# Minibinder variants against an Actinomycetes DUF551 protein

## The starting design and its site

The starting design is a 71-residue minibinder that lies against a DUF551 domain-containing protein from Actinomycetes. Every structure here is predicted, and each verdict on binding is calculated from the modelled interface rather than measured.

Target: MSPRSGGLETSVLSEIVRRHDFPFPGGTFPVGLGAVVNRRVASGQSPALVVVHDDENDWLVGDGETDGDDSNLMVLHISHLVARDPCVGETATLPAGFVAWRSSMSDPWIIEPWMYPDDE

Starting design: PRNFKGREFDIEEDSIDGKPIKKAKVSDQEGLTVVIDLIDESGKVQKRVTASGIGSPYDILKTVRRVLEAQ

Backbone model:
Amino acid sequence: MSPRSGGLETSVLSEIVRRHDFPFPGGTFPVGLGAVVNRRVASGQSPALVVVHDDENDWLVGDGETDGDDSNLMVLHISHLVARDPCVGETATLPAGFVAWRSSMSDPWIIEPWMYPDDE
Amino acid sequence: PRNFKGREFDIEEDSIDGKPIKKAKVSDQEGLTVVIDLIDESGKVQKRVTASGIGSPYDILKTVRRVLEAQ
Repeated sequence: MSPRSGGLETSVLSEIVRRHDFPFPGGTFPVGLGAVVNRRVASGQSPALVVVHDDENDWLVGDGETDGDDSNLMVLHISHLVARDPCVGETATLPAGFVAWRSSMSDPWIIEPWMYPDDE
Repeated sequence: PRNFKGREFDIEEDSIDGKPIKKAKVSDQEGLTVVIDLIDESGKVQKRVTASGIGSPYDILKTVRRVLEAQ
């Protein structure tokens, strides 16, 4: 019979089984891949200027502005952002531990190592 | 803020067993451990998740995203 997978482990952050392994097939974001997104970007009020693929294999998208109020964060499928701005799709090959940023929607992505700020 | 109990976060375009999930709510907290309710559009809790090591809203939302992905 099939090996026992860790169903109880879905409630522990480090043990949650991922449906979408990286690298993604075809170098494209899966339709069901969620990201933590700044609400201004999610609503289309601001452009997607920063895409993070962190070392926990999570994705974040923002506009580069500081969020002083954490209520500006939400979960959204990243494919929604790609539909609005196909250039976001270019970041689908971004390796874990890296950030892609650009100064405007017409500028190319610049790729650098990503480190979360230590100060909380 | 270190106390997340009662905090709600919007979720778009996700579902559990075909029911759209509209928000995540932290329904309980003890230290760095939180209980997160994933709530559908009718207000019913479709899934409850216990997560440890929660120090920021990012930790909560990353947990929520991972749980939704596993569905």

The binder's first strand and the following loop run along target residues Met74 to His77, with binder Asp10 and Glu12 making backbone hydrogen bonds to target Val75. Alongside, the binder's helix sets Tyr58 and Leu61 on a hydrophobic patch around target Val36 and Leu73. Farther along that helix, Lys62, Arg65 and Arg66 face the target's acidic cluster of Asp54, Glu56 and Asp58.

Each design below adds one binder mutation to the baseline, meaning the best design so far, and is compared with it.

## The helix and loop around target Val75

With p.Val64His, predicted binding is much weaker. Binder Val64, on the helix, only grazes target Val75, and the histidine variant cannot be placed reliably on the target. A larger, polar ring may fit poorly beside this hydrophobic surface.

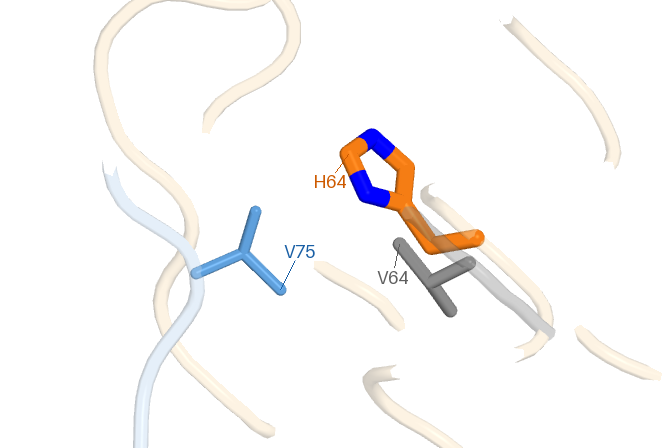
The p.Val64His variant is laid onto the baseline pose near target Val75, with the old side chain gray, the new one orange and the target's residues blue. Here and below, any dashes link polar atoms that lie close in one sampled model; a bond that most other predictions lack is treated as absent in the text.

The p.Asp14Phe design comes out far ahead in the prediction and becomes the baseline. In the binder's loop, Asp14 touches only target His77, with which it shares a hydrogen bond. Phenylalanine gives up that bond but spreads across target Gly34, Val75, Leu76 and His77. Covering this largely nonpolar surface probably explains the gain. Elsewhere, binder Ala70 meets target Val17, while binder Ile11 and Tyr58 lose touch with target Val75 and Val36, respectively.

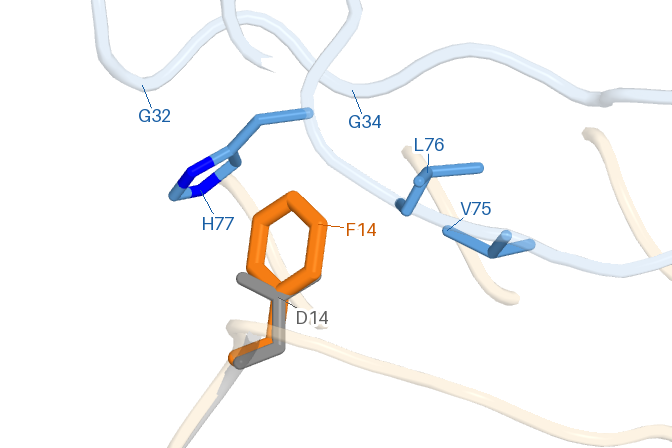
The p.Asp14Phe mutation is shown with target Gly32, Gly34, Val75, Leu76 and His77.

## The binder's second strand

The p.Glu30Lys mutation leaves predicted binding about the same and is not kept. Neither side chain holds a steady contact with the target, which may be why reversing the charge matters so little.

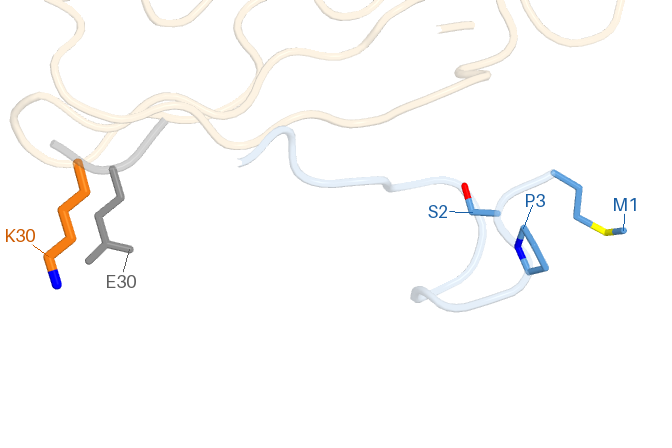
The p.Glu30Lys mutation is shown with target Met1, Ser2 and Pro3.

The calculation disfavors p.Asp28Pro. Neither residue has a lasting partner on the target, so direct contacts do not explain the result. Proline lacks a backbone NH and may disturb the binder's own strand. The contact between binder Ala70 and target Val17 disappears, but it also does so in the neutral p.Glu30Lys design.

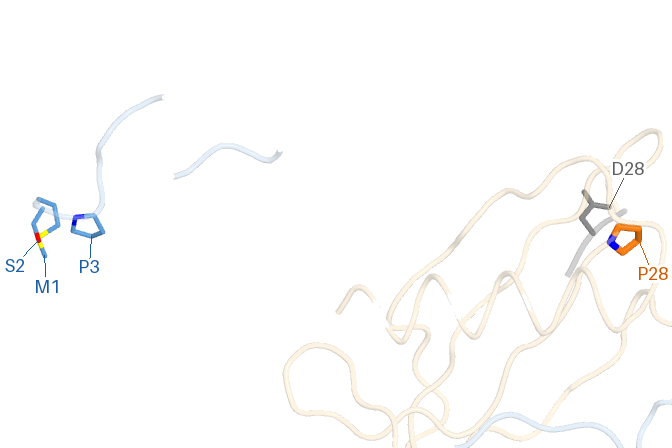
Target Met1, Ser2 and Pro3 are drawn with p.Asp28Pro.

## The helix ends and the target's Asp70 loop

For p.Pro57Ser, the prediction is essentially level, and the baseline stands. At the start of the binder's helix, Pro57 rests against target Asp70. Serine keeps that contact and adds hydrogen bonds to it, which may gain little over bonds to water.

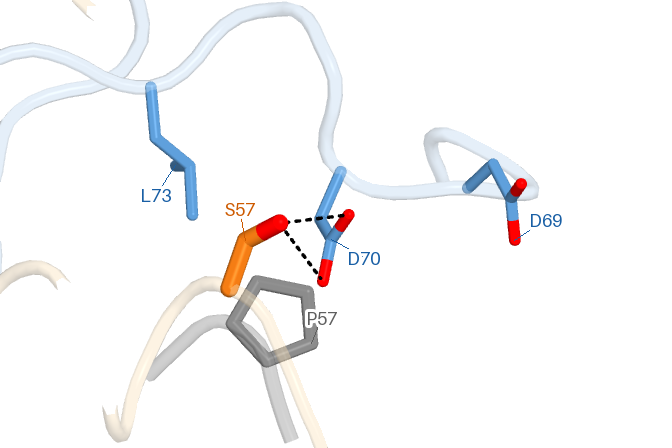
The p.Pro57Ser mutation appears with target Asp69, Asp70 and Leu73.

The p.Glu69Gly design falls far behind in the prediction. Near the helix's other end, binder Glu69 hydrogen-bonds to target Arg19, His20 and Gly34 and leans on Leu33. Glycine merely brushes target Arg18. Losing this polar network is a likely cause, and glycine may also loosen the helix.

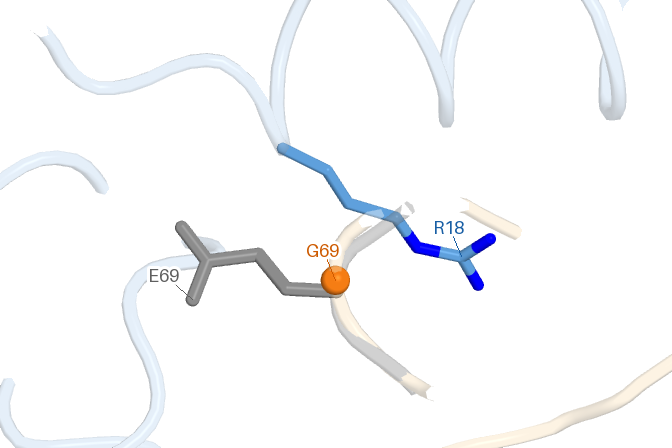
For p.Glu69Gly, the old binder is laid onto the new pose near target Arg18.

Predicted binding is weaker with p.Arg7Tyr. On the binder's first strand, Arg7 lightly touches target Asp69 and Asp70, while tyrosine only skims Asp70. Such faint contacts explain little, though a positive charge plausibly suits this acidic loop better.

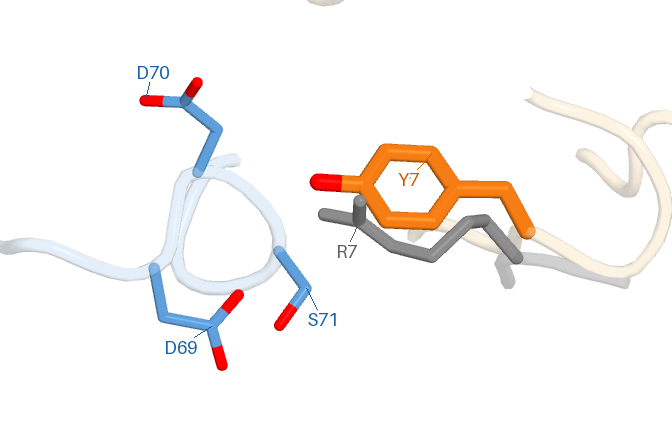
Target Asp69, Asp70 and Ser71 are drawn with p.Arg7Tyr.

The p.Glu69Trp mutation is computed to be unfavorable. Tryptophan lies against target Arg18 and Gly32 and makes a backbone hydrogen bond to Arg18, but glutamate's bonds are gone. The penalty is smaller than with glycine, suggesting that packing or better helix stability partly compensates.

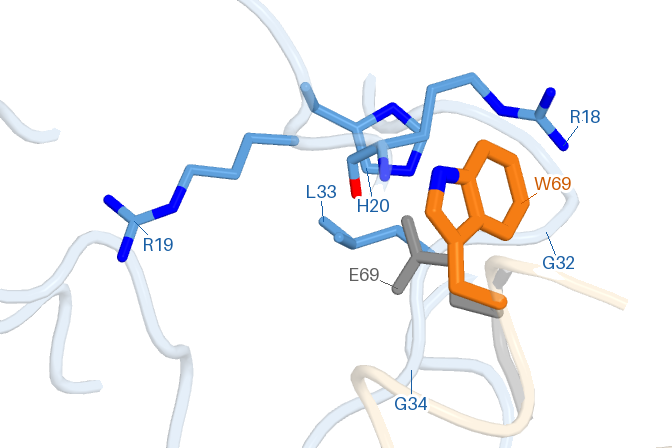
The p.Glu69Trp mutation is shown with target Arg18 to His20 and Gly32 to Gly34.

## The binder's first strand and loop

The calculation strongly disfavors p.Phe14Lys. Binder Phe14 covers target Gly34 and Val75 to His77, whereas the lysine design has no dependable binding arrangement. A flexible, charged side chain is presumably a poor substitute for the ring on this surface.

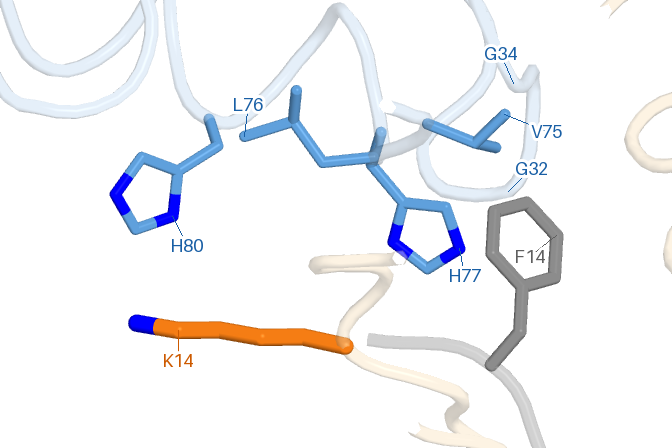
The p.Phe14Lys variant is laid onto the baseline pose near target Gly34, Val75 to His77 and His80.

With p.Phe9Leu, the design comes out far behind in the prediction. Binder Phe9 has only glancing contact with target Asp70 and Leu73. Leucine settles against Asp70, but the binder shifts and its Leu61 loses target Met74 and Val75. Phenylalanine may therefore help position the helix despite touching little of the target itself.

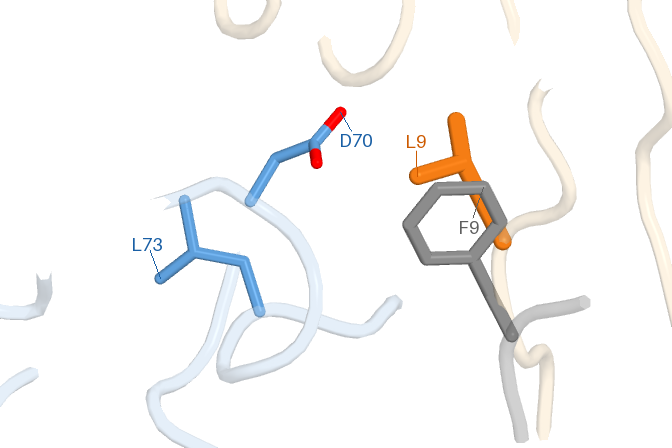
The p.Phe9Leu mutation appears with target Asp70 and Leu73.

Predicted binding is far weaker for p.Phe14Gln. The ring's contacts around target Val75 give way to a complex too uncertain to interpret. Aspartate, lysine and now neutral glutamine all trail phenylalanine, which points to a need for hydrophobic surface rather than simply an absence of charge.

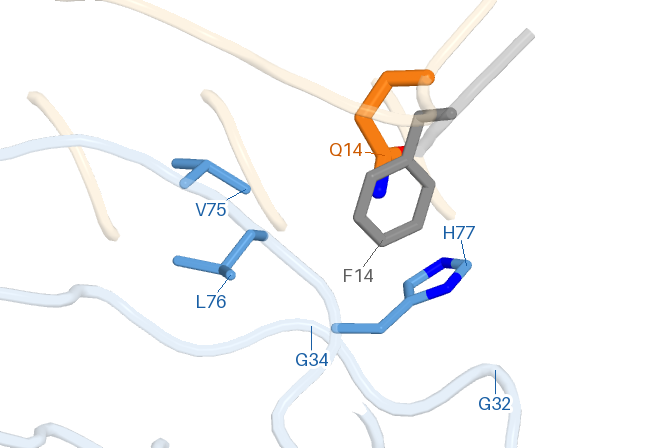
Target Gly32, Gly34 and Val75 to His77 are drawn with p.Phe14Gln.

The p.Asp10Pro mutation is computed to be favorable and joins Phe14 in the baseline. Like aspartate, proline touches target Met74 and keeps the backbone hydrogen bond with Val75, and it also rests against target Arg39. Its ring may add packing and hold the strand in a suitable shape, while its carbonyl remains available for pairing.

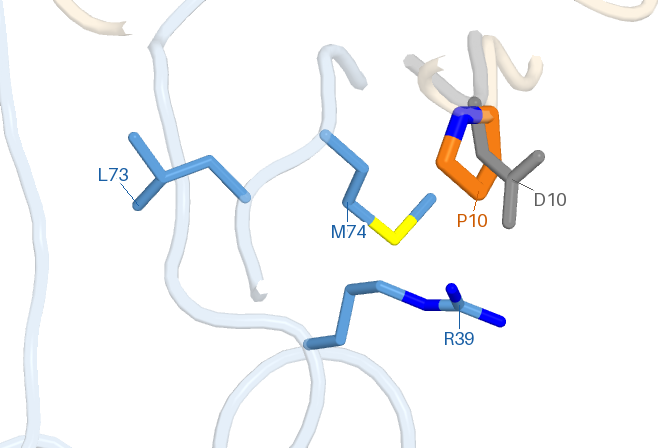
The p.Asp10Pro mutation is shown with target Arg39, Leu73 and Met74.

## The target's acidic cluster, histidines and hydrophobic patch

The p.Lys62Ala design roughly ties with the baseline in the prediction and is not carried forward. Binder Lys62 forms salt bridges with target Asp54 and Glu56 and a hydrogen bond with Tyr116, while alanine retains only the contact with target Asp58. Those bonds may be worth little, or new ones may offset them, including a salt bridge from binder Arg2 to target Asp70.

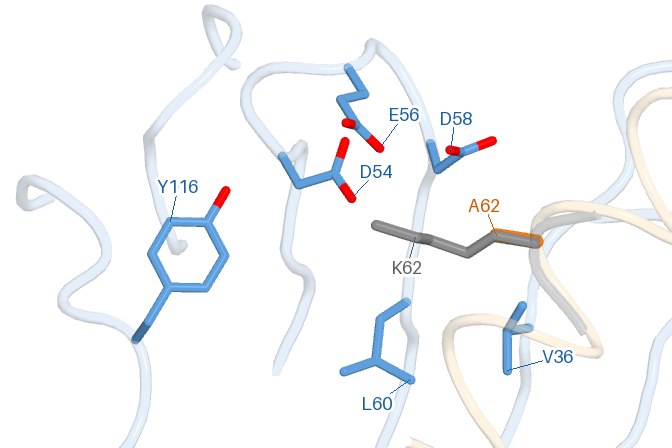
The p.Lys62Ala mutation appears with target Asp54, Glu56, Asp58 and Tyr116.

Predicted binding hardly changes with p.Glu13Ser, so glutamate stays. In the binder's loop, both residues hydrogen-bond to target His80 and the backbone of His77. Serine packs less against His80 but reaches target Leu76, suggesting that a small polar residue is enough here.

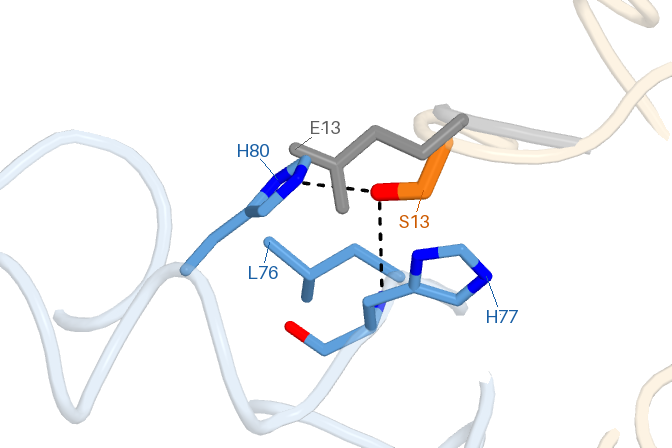
Target Leu76, His77 and His80 are drawn with p.Glu13Ser.

The p.Leu61Tyr mutation is computed to be highly unfavorable. Binder Leu61 nestles among target Val36, Leu73, Met74 and Val75, and with tyrosine no trustworthy placement emerges. The site probably lacks room for the longer ring or a partner for its hydroxyl.

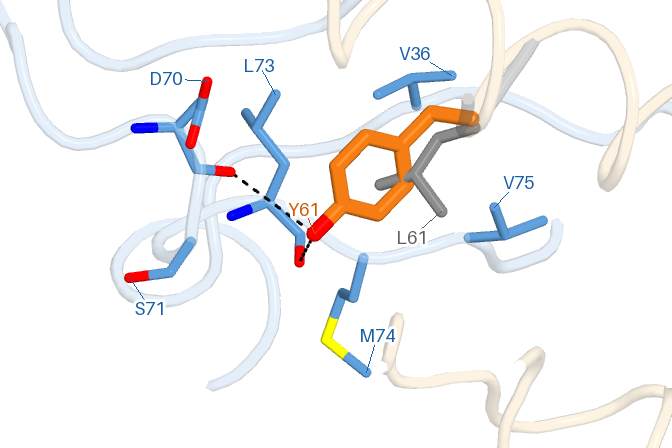
The p.Leu61Tyr mutation is shown with target Val36, Asp70, Ser71 and Leu73 to Val75.

The calculation favors p.Arg65Ile, which enters the baseline. Binder Arg65 touches target Gly34 and Val75 and forms a salt bridge with Asp58. Isoleucine drops the bridge, keeps the other contacts and adds target Ala35 and Val36. Binder Ile11 and Tyr58 also regain target Val75 and Val36, respectively, although binder Arg66 loses its bridge to target Glu56. Broader hydrophobic packing seems to outweigh the lost charge pairs.

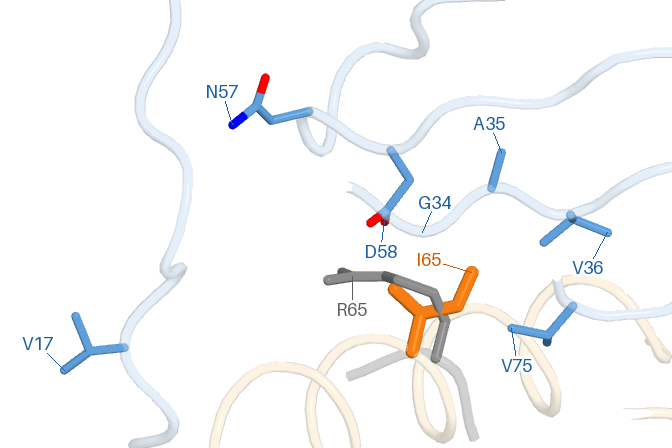
The p.Arg65Ile mutation appears with target Gly34 to Val36, Asp58 and Val75.

## The whole interface

The best design overall is p.Asp10Pro/p.Asp14Phe/p.Arg65Ile. Its predicted binding is far stronger than that of the starting design, and its interface is modelled with confidence.

Final design: PRNFKGREFPIEEFSIDGKPIKKAKVSDQEGLTVVIDLIDESGKVQKRVTASGIGSPYDILKTVIRVLEAQ

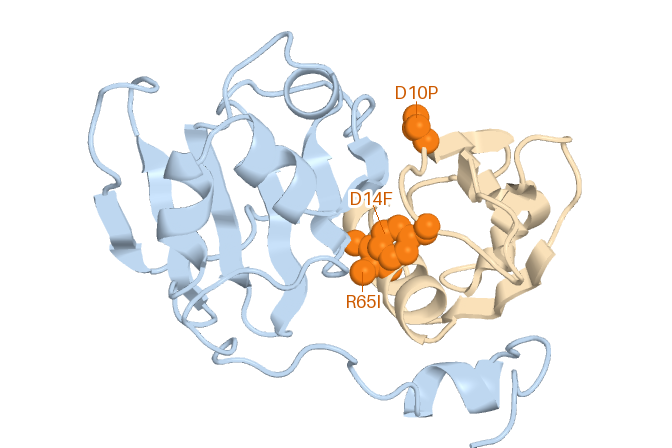
The final complex shows the target in pale blue and the binder in pale orange, with side chains that differ from the start as orange spheres.

The predictions favor hydrophobic coverage of the target strands at Gly34 to Val36 and Leu73 to His77. On the binder, that means phenylalanine at position 14, leucine at 61 and a compact nonpolar residue such as isoleucine at 65. Proline suits position 10, where backbone pairing with target Val75 persists. Around this core, the calculation prefers binder Glu69 with its polar bonds, along with Arg7, Phe9 and Val64 despite their modest contacts.

Binder positions 13, 30, 57 and 62 tolerate the substitutions tried, so gaining a hydrogen bond or losing a salt bridge need not alter predicted binding. The predictions argue against polar residues at binder position 14, larger polar rings at 61 or 64, tyrosine at 7, leucine at 9, proline at 28, and glycine or tryptophan at 69.